The target is a bacterial four-helix bundle protein, or possibly one domain of it. The binding site is a mostly helical surface that mixes hydrophobic side chains with serines and lysines, and the binder is a 120-residue nanobody.

Target sequence: MKEESIIQKKSFAFAIEIYHLSKQLVAKKQFSIADQILRSGTSIGANVEEGHGGHSLKEFSLRISTAYKEAGETRYWLKLLMATGSLSEDQAGKLRTLSLEP

Starting nanobody: QVQLQESGGGLVQPGGSLRLSCTASESNIRINAMGWYRQISGKERELVARIVYLFNAPDYSDSVKGRFTITRDNTKNTVYLQMNSLKRGDTAVYYCNAFIEYYDNFYDIWGQGTQVTVSS

The predicted pose of the binder on its target:
């Protein structure tokens, strides 16, 4: 089938890590923030996927700008989880390696 | 106002190499993506290669995969396009593009274009 690009692979790997984090938060009964970060964090990759689909430059720009706004929201939630001790060092490292920095 | 400073390009024989560079002039912007599009005479402008900064990941058109490499220098707001194994079909005007965020707005900034001619 069609070869995945590097950005498709990285954004999907990031979404997987966000999914796992969300489930850990649910297990700790932190339902509201789990829902918020799942929505914003997985929307990054969804918008990257839509922008990558070979549409015009305008479609790419629209989708990438949306992905960046979702990344900003996700970054805020991650900072909050780190500050409250709810984000492990291992998970922070994995997310950082996938290029969503602080 | 953001300006793109382009360099590189020129005339080269088939099989040869060229290196393009592009630098964004402002230091207080957020660059979301940066790279090159090209316009082959008589055709629509098409993606060549770009880096989406969010994942620091390059994205290449199928026609250049394996031959072109895009890299960035984070300290200078600069990207480089190493173009190897050039073919006559690569002859085009190459436009640097930067997609930036400035004061919560998004802008596409274009360079003036650099001619690349592959001819014997």
């Amino acid at each position: 089938m069609k070869e995945e690009s590097i950005i498709q692979k990285k954004s999907f790997a990031f979404a997987i890590e966000i999914y796992h984090l969300s489930k850990q938060l649910v297990a700790k009964k932190q339902f509201s923030i789990a829902d918020q970060i799942l929505r914003s964090g997985t929307s990054i990759g969804a918008n990257v996927e839509e922008g990558h689909g070979g549409h015009s430059l305008k479609e790419f720009s629209l989708r990438i700008s949306t992905a960046y706004k979702e990344a900003g929201e996700t970054r805020y939630w991650l900072k909050l989880l780190m500050a409250t001790g709810s984000l492990s060092e291992d998970q922070a490292g994995k997310l950082r390696t996938l290029s969503l920095e602080p | 106002q953001v300006q793109l400073q382009e360099s590189g390009g020129g005339l080269v024989q088939p099989g040869g190499s060229l290196r393009l560079s592009c630098t964004a002039s402002e230091s207080n912007i957020r660059i979301n993506a940066m790279g090159w599009y090209r316009q082959i005479s008589g055709k629509e402008r098409e993606l060549v290669a770009r880096i989406v900064y969010l994942f620091n990941a390059p994205d290449y058109s199928d026609s250049v995969k394996g031959r072109f490499t895009i890299t960035r220098d984070n300290t200078k707001n600069t990207v480089y396009l190493q173009m190897n194994s050039l073919k006559r079909g690569d002859t085009a005007v190459y436009y640097c593009n930067a997609f930036i965020e400035y004061y919560d707005n998004f802008y596409d900034i274009w360079g003036q274009g650099t001619q690349v001619t592959v001819s014997s």

All structures and outcomes here were computed, not measured in an experiment. Residues are numbered sequentially along each chain, without an antibody numbering scheme. Every mutation was made in the nanobody, and each trial was built on and compared with the running best.

## Trial 1: CDR3

In Asn97→Asp + Asp108→Tyr, the asparagine had grazed the target's Leu57 and the aspartate had hydrogen-bonded to its Ser61. The variant was expected to be a much weaker binder than the start. No reliable pose emerged, so any explanation is tentative, but a new charge beside a leucine may have been unwelcome.

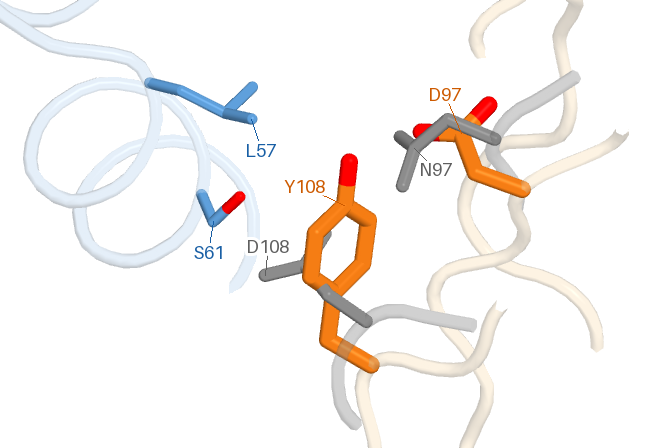
Asn97→Asp and Asp108→Tyr near target Leu57 and Ser61, with old side chains gray, new ones orange and target residues blue. Each close-up shows one of several predicted models, with close polar atoms joined by dashes; some don't hold up in repeat predictions, and the text doesn't count them.

## Trial 2: CDR2 and CDR3

Arg50→Ser + Asp108→Pro replaced an arginine resting on the target's Phe60 and the same partner of Ser61. A weaker binder was expected, and the start remained the running best. The complex could not be modelled with confidence; serine may simply have been too short to cover the aromatic ring.

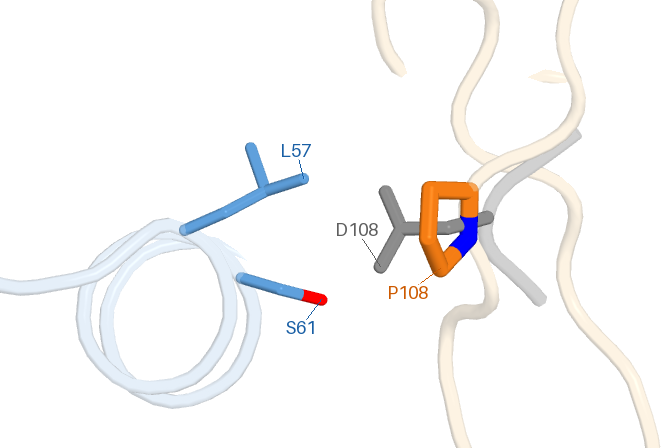
Asp108→Pro beside target Leu57 and Ser61.

## Trial 3: CDR3

Phe99→His + Phe106→Leu changed two rings, the first lying against target Ser61 and Ser65, the second against Ser65 and Lys69. This design was expected to be a stronger binder and became the running best.

His99 met the target's Phe60 and Ser61, and Leu106 its Leu62 and Ser65. The nanobody's Glu101 gained a hydrogen bond to Ser65, although two backbone hydrogen bonds to target Tyr68 disappeared. Smaller side chains may have suited this serine-rich stretch of helix.

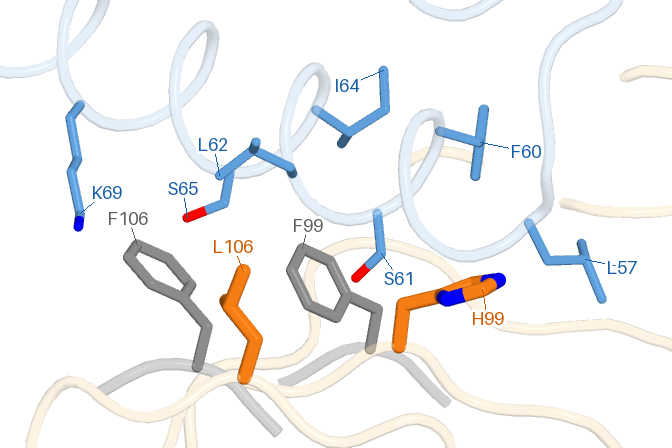
Phe99→His and Phe106→Leu among target Phe60, Ser61, Leu62, Ser65 and Lys69.

## Trial 4: CDR1 and CDR2

Next came Asn32→Asp + Val52→Ile + Phe55→Ile. Asn32 had brushed target Ile64, Ser65 and Tyr68, and Val52 had touched Ile7 and Ile64. Phe55 had nestled among the target's Ile7, Lys10, Ser11, Phe14, Ile44, Leu98 and Ser99.

The result was expected to be a much weaker binder. Asp32 lay against Tyr68 and Ile52 added Phe60, but Ile55 kept only Ile7 and a backbone hydrogen bond to Lys10. The emptied pocket was the likeliest cost.

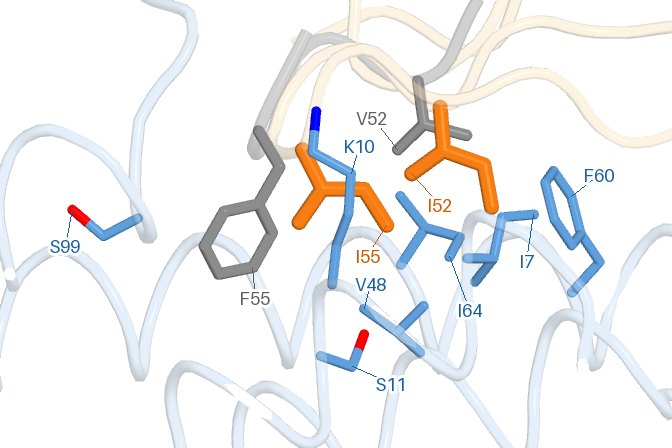
Phe55→Ile and Val52→Ile with target Ile7, Lys10, Ser11, Phe60 and Ile64.

## Trial 5: CDR2

Tyr53→Phe + Phe55→Ser altered a tyrosine that just reached target Tyr68, along with the pocket-filling ring. The prediction was for a much weaker binder, with no dependable pose. A small, polar serine would probably have left the pocket's hydrophobic walls uncovered.

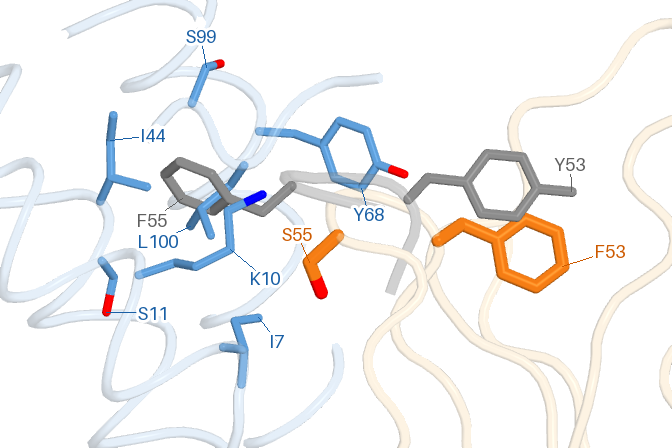
Phe55→Ser and Tyr53→Phe near target Ile7, Lys10, Ile44 and Tyr68.

## Trial 6: CDR2 and CDR3

Before Leu54→Val + Asn56→Gly + Leu106→Trp, Leu54 had leaned on target Ala67 and Tyr68, Asn56 had skimmed Lys10, and Leu106 had contacted Leu62 and Ser65. This combination was also expected to be a much weaker binder. With no trustworthy pose, valine's shorter reach, glycine's flexibility and tryptophan's bulk all remained possible causes.

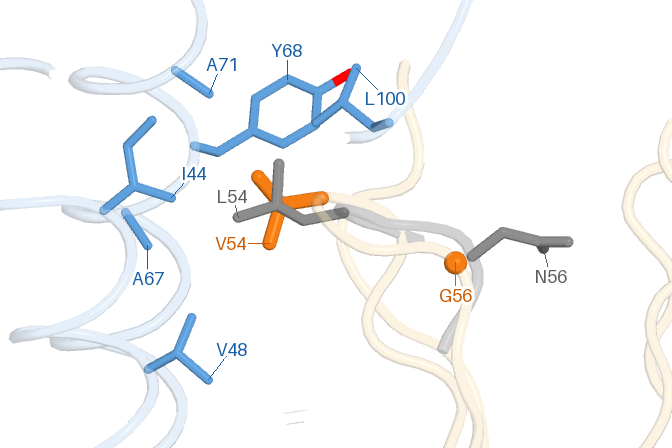
Leu54→Val and Asn56→Gly near target Ile44, Ala67 and Tyr68.

## Trial 7: CDR2

Tyr53→Leu + Ala57→Pro changed the light contact with target Tyr68 and an alanine tucked against its Ile6 and Ile7. A much weaker binder was predicted, and its placement was uncertain. Proline restricts the backbone and may have distorted the loop that presents the nanobody's Phe55.

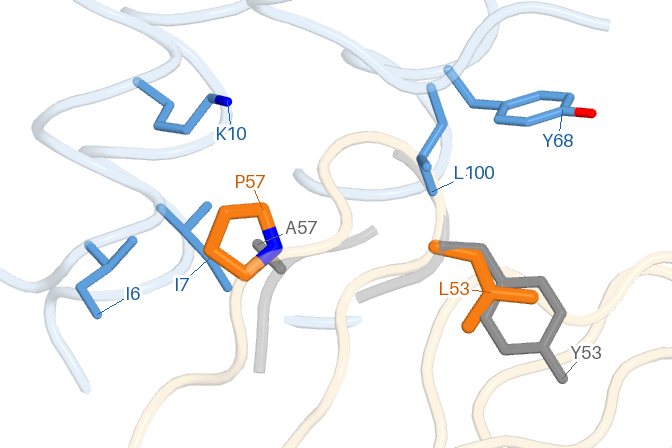
Ala57→Pro and Tyr53→Leu near target Ile6, Ile7 and Tyr68.

## Trial 8: CDR2 and CDR3

Phe55→Ile + Asp108→Pro revisited the pocket residue and the hydrogen bond to target Ser61. The pair was expected to give a weaker binder. Ile55 again held only Ile7 and its backbone bond to Lys10, while Pro108 made no lasting contact. New backbone hydrogen bonds from the nanobody's Leu54 and Asn56 apparently could not make up for the lost packing.

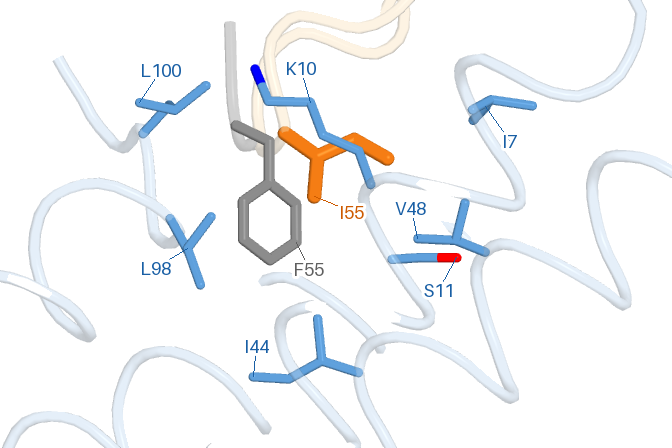
Phe55→Ile with target Ile7, Lys10, Ser11, Ile44 and Leu98.

## Trial 9: CDR2

In Leu54→Pro + Asp59→Asn, the leucine had rested on target Ala67 and Tyr68, and the aspartate had grazed its Ser5 and His52. The variant was expected to be a weaker binder, so the trial 3 design stayed.

Pro54 kept both neighbors, and Asn59 hydrogen-bonded to His52. Elsewhere, the nanobody's Asp108 lost its bond to Ser61, and its Arg30 approached target Lys69. That meeting of positive charges may have hurt, but the contacts gave no clear explanation.

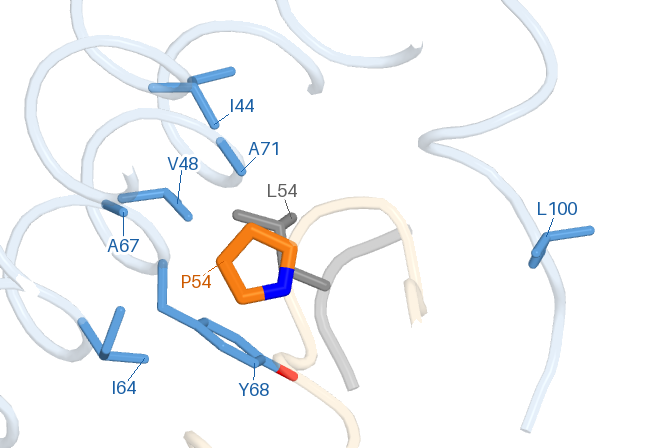
Leu54→Pro beside target Ile64, Ala67 and Tyr68.

## Trial 10: CDR1 and CDR3

Asn32→Ile + Glu101→Asp + Leu106→Ile changed three contacts along one helix. Asn32 had brushed target Ile64, Ser65 and Tyr68. The nanobody's Glu101 had hydrogen-bonded to Ser65 and formed a salt bridge with Lys69, and Leu106 had touched Leu62 and Ser65. Expected to be a stronger binder, this became the running best.

Ile32 settled against Ile64 and Tyr68, Asp101 hydrogen-bonded to Tyr68, and Ile106 made only glancing contacts. Better hydrophobic packing at position 32 was a plausible reason, though it was not tested alone. The nanobody's Asp108 lost its bond to Ser61, suggesting that bond was dispensable.

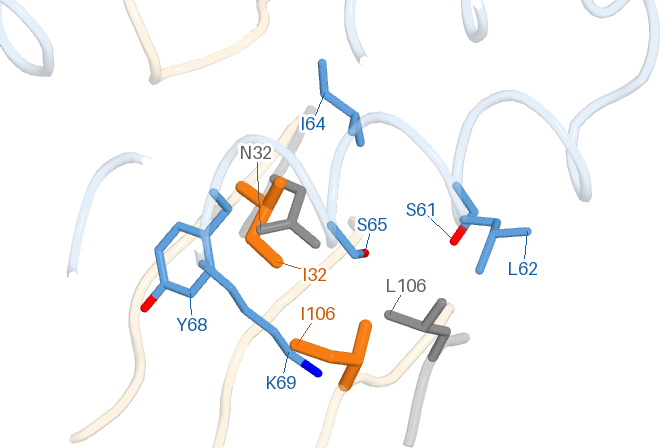
Asn32→Ile and Leu106→Ile along target Leu62, Ile64, Ser65, Tyr68 and Lys69.

## Trial 11: CDR1 and CDR2

Arg30→Ser + Asn56→Asp replaced residues in faint contact with the target, the first at Tyr68 and the second at Lys10 and Leu100. The variant was expected to be about as strong a binder and was not adopted. Ser30 lay against Tyr68, while Asp56 still only skimmed Lys10, with no salt bridge. Both positions seemed peripheral in this pose.

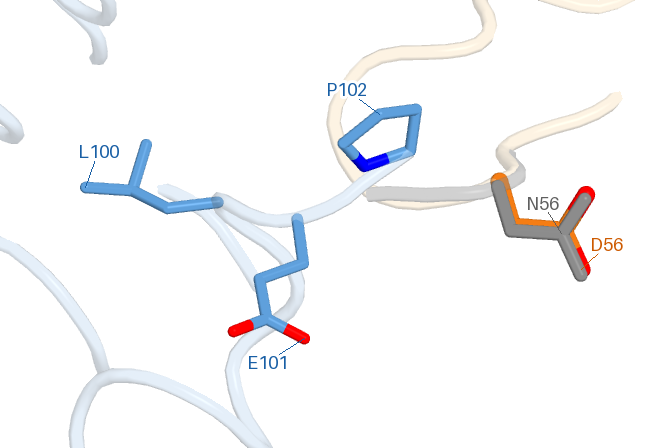
Asn56→Asp near target Leu100, Glu101 and Pro102.

## Trial 12: CDR2 and CDR3

In Val52→Trp + Tyr103→Arg, the valine had contacted target Ile7, Phe60 and Ile64, while the tyrosine had no regular partner. A stronger binder was expected, and it took over as the running best.

Trp52 kept all three neighbors and added the target's Leu57 and Ser61. The pose shifted, moving the nanobody's Ile32 onto Ser61 and Ser65 and its Arg30 against Lys69. Since Arg103 made no persistent contact, the broad indole ring covering a hydrophobic patch was the more likely source of the gain.

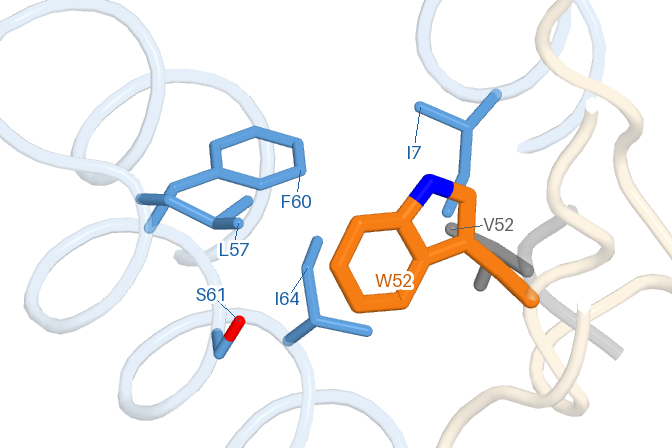
Val52→Trp against target Ile7, Leu57, Phe60, Ser61 and Ile64.

## Trial 13: CDR1 and CDR3

Arg30→Phe + Ile106→Leu swapped an arginine now lying on target Tyr68 and Lys69 and an isoleucine now against Ser61 and Leu62. This was expected to make a weaker binder. Both replacements kept those contacts, and Leu106 added Lys58. However, the nanobody's Arg50 left target Leu57 and its Ala57 left Ile6, so the cost may have been indirect.

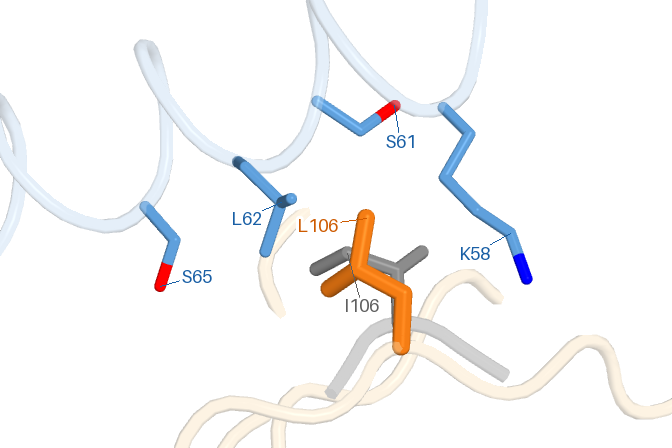
Ile106→Leu beside target Lys58, Ser61, Leu62 and Ser65.

## Trial 14: CDR2 and CDR3

Pro58→Tyr + Ile106→Met changed a proline touching target Ile6 and the same isoleucine at Ser61 and Leu62. Again, a weaker binder was predicted. The new side chains had the same partners as the old, while the nanobody's Arg50 lost Leu57 and its Ile32 traded Ser61 for Ile64. These small differences did not clearly account for the result.

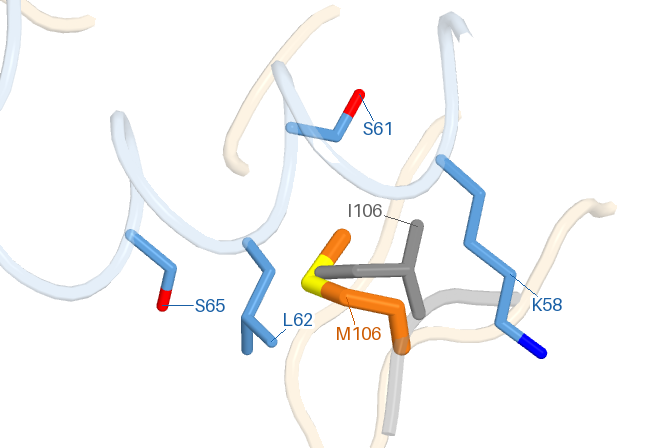
Ile106→Met near target Lys58, Ser61, Leu62 and Ser65.

## Trial 15: CDR2

Phe55→Tyr + Asn56→His added a hydroxyl to the pocket ring and replaced an asparagine that brushed target Lys10 and Leu100. The design was expected to be a weaker binder.

Tyr55 picked up the target's Ile7 and Leu100 but lost Phe14, Ile44, Leu98 and the backbone bond to Lys10. His56 found no stable partner. The hydroxyl probably fitted poorly in the hydrophobic interior and displaced the ring.

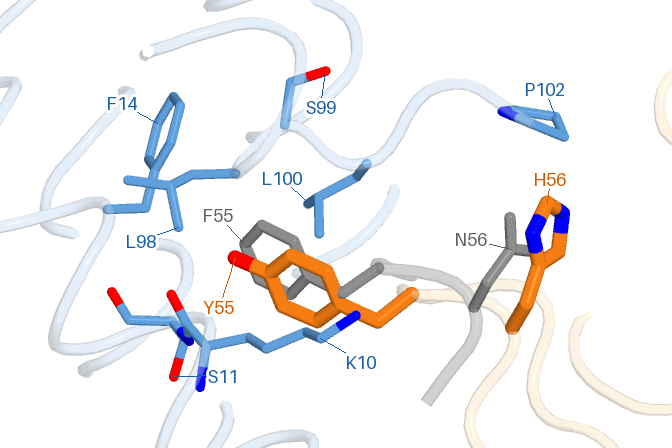
Phe55→Tyr and Asn56→His with target Lys10, Ser11, Phe14, Leu98 and Leu100.

## Trial 16: all three CDRs

Ile32→Tyr + Arg50→Tyr + Asp101→Phe introduced three aromatic rings. Ile32 had touched target Ser61 and Ser65, and Arg50 its Leu57. Asp101 had hydrogen-bonded to Ser65 and paired with Lys69. The outcome was an expected much weaker binder.

The pose moved, with Tyr32 on Ile64, Ser65 and Tyr68, Tyr50 on Phe60 and Ile64, and Phe101 out of steady contact. The nanobody's Trp52 lost Leu57 and Ser61, and its Arg30 neared the like-charged target Arg75. Crowding and the lost polar contacts may both have contributed.

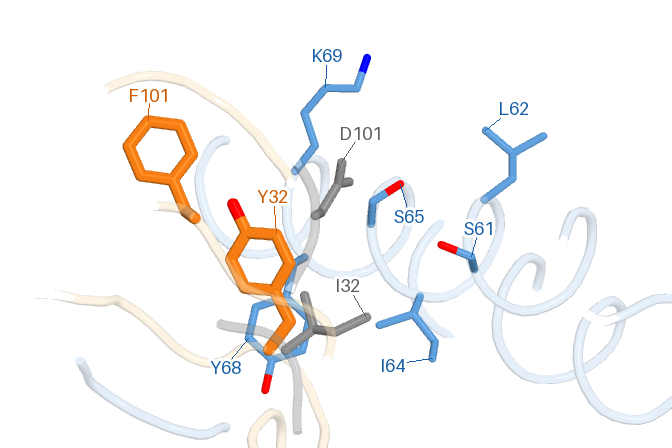
Ile32→Tyr and Asp101→Phe near target Ser61, Ile64, Ser65, Tyr68 and Lys69.

## Trial 17: CDR1 and CDR2

Ile32→Tyr + Leu54→Gly changed the isoleucine at target Ser61 and Ser65 and a leucine by now surrounded by the target's Ile7, Ile44, Ile64, Ala67 and Tyr68. A much weaker binder was expected, and no convincing pose was found. Glycine would presumably have left a cavity, although Tyr32 could have shared the blame.

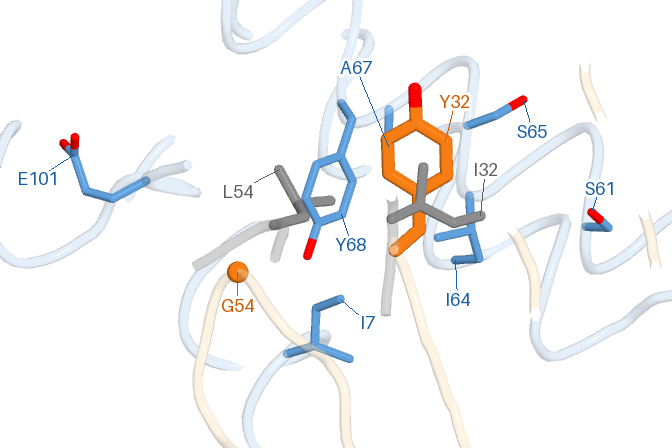
Leu54→Gly and Ile32→Tyr with target Ile7, Ser61, Ile64, Ala67 and Tyr68.

## Trial 18: CDR1 and CDR2

Arg30→Asp + Phe55→Asn replaced the arginine on target Tyr68 and Lys69 and the ring in the Phe14 pocket. The variant was predicted to be a much weaker binder and could not be placed reliably. Position 30 had earlier accepted serine, so the polar amide at position 55 was the stronger suspect.

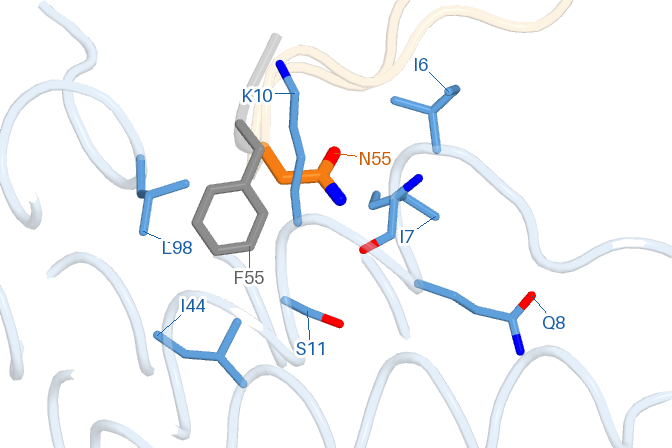
Phe55→Asn, laid onto the earlier design's pose, near target Ile7, Lys10, Ser11, Ile44 and Leu98.

## Trial 19: CDR2

Leu54→Arg + Phe55→Tyr altered the neighboring residues that packed against target Ile44, Ile64 and Ala67 on one side and Phe14 and Leu98 on the other. This too was expected to be a much weaker binder, with no credible pose. Tyr55 had accompanied a smaller loss before, suggesting an extra penalty for burying arginine's charge among isoleucines.

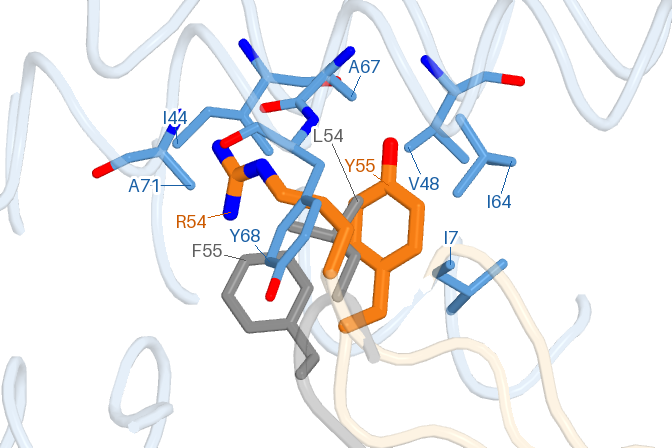
Phe55→Tyr and Leu54→Arg, laid onto the earlier design's pose, near target Ile7, Ile44, Ile64, Ala67 and Tyr68.

## What this target wants

The best design overall came from trial 12 and carried Asn32→Ile + Val52→Trp + Phe99→His + Glu101→Asp + Tyr103→Arg + Phe106→Ile. It had a confidently modelled interface and was expected to be a much stronger binder than the start.

Final nanobody: QVQLQESGGGLVQPGGSLRLSCTASESNIRIIAMGWYRQISGKERELVARIWYLFNAPDYSDSVKGRFTITRDNTKNTVYLQMNSLKRGDTAVYYCNAHIDYRDNIYDIWGQGTQVTVSS

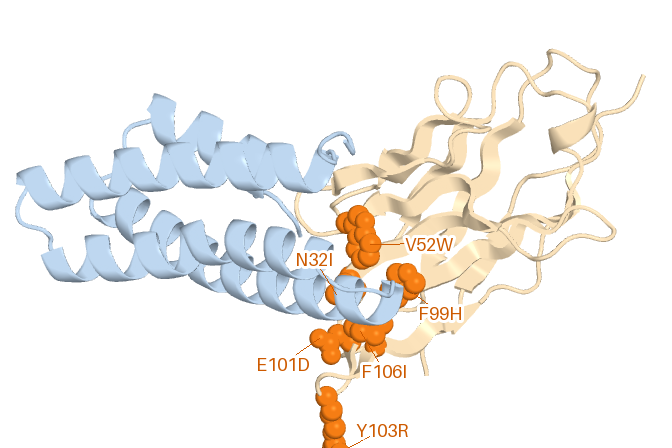
The whole final complex, with the target pale blue, the nanobody pale orange and side chains that differ from the start as orange spheres.

The predictions favored a hydrophobic core supplied by CDR2. The nanobody's Trp52 spanned target Ile7, Leu57, Phe60 and Ile64, its Leu54 fitted among Ile44, Ile64, Ala67 and Tyr68, and its Phe55 filled the pocket lined by Phe14, Ile44 and Leu98. Every variant that changed position 54 or 55 fared worse, although each carried other mutations too.

Along the target helix running from Ser61 to Lys69, the predictions favored moderately sized hydrophobic side chains, with isoleucine at nanobody positions 32 and 106. They also favored acidic partners for target Lys69, provided by the nanobody's Asp101 and Asp104, with Asp101 also hydrogen-bonding to Ser65.

The changes to avoid, on these predictions, were smaller, polar or charged residues at nanobody positions 54 and 55, even tyrosine in place of Phe55. Proline at 54 or 57 and bulky aromatics at 32, 101 or 106 also appeared only in designs expected to be weaker binders than the running best.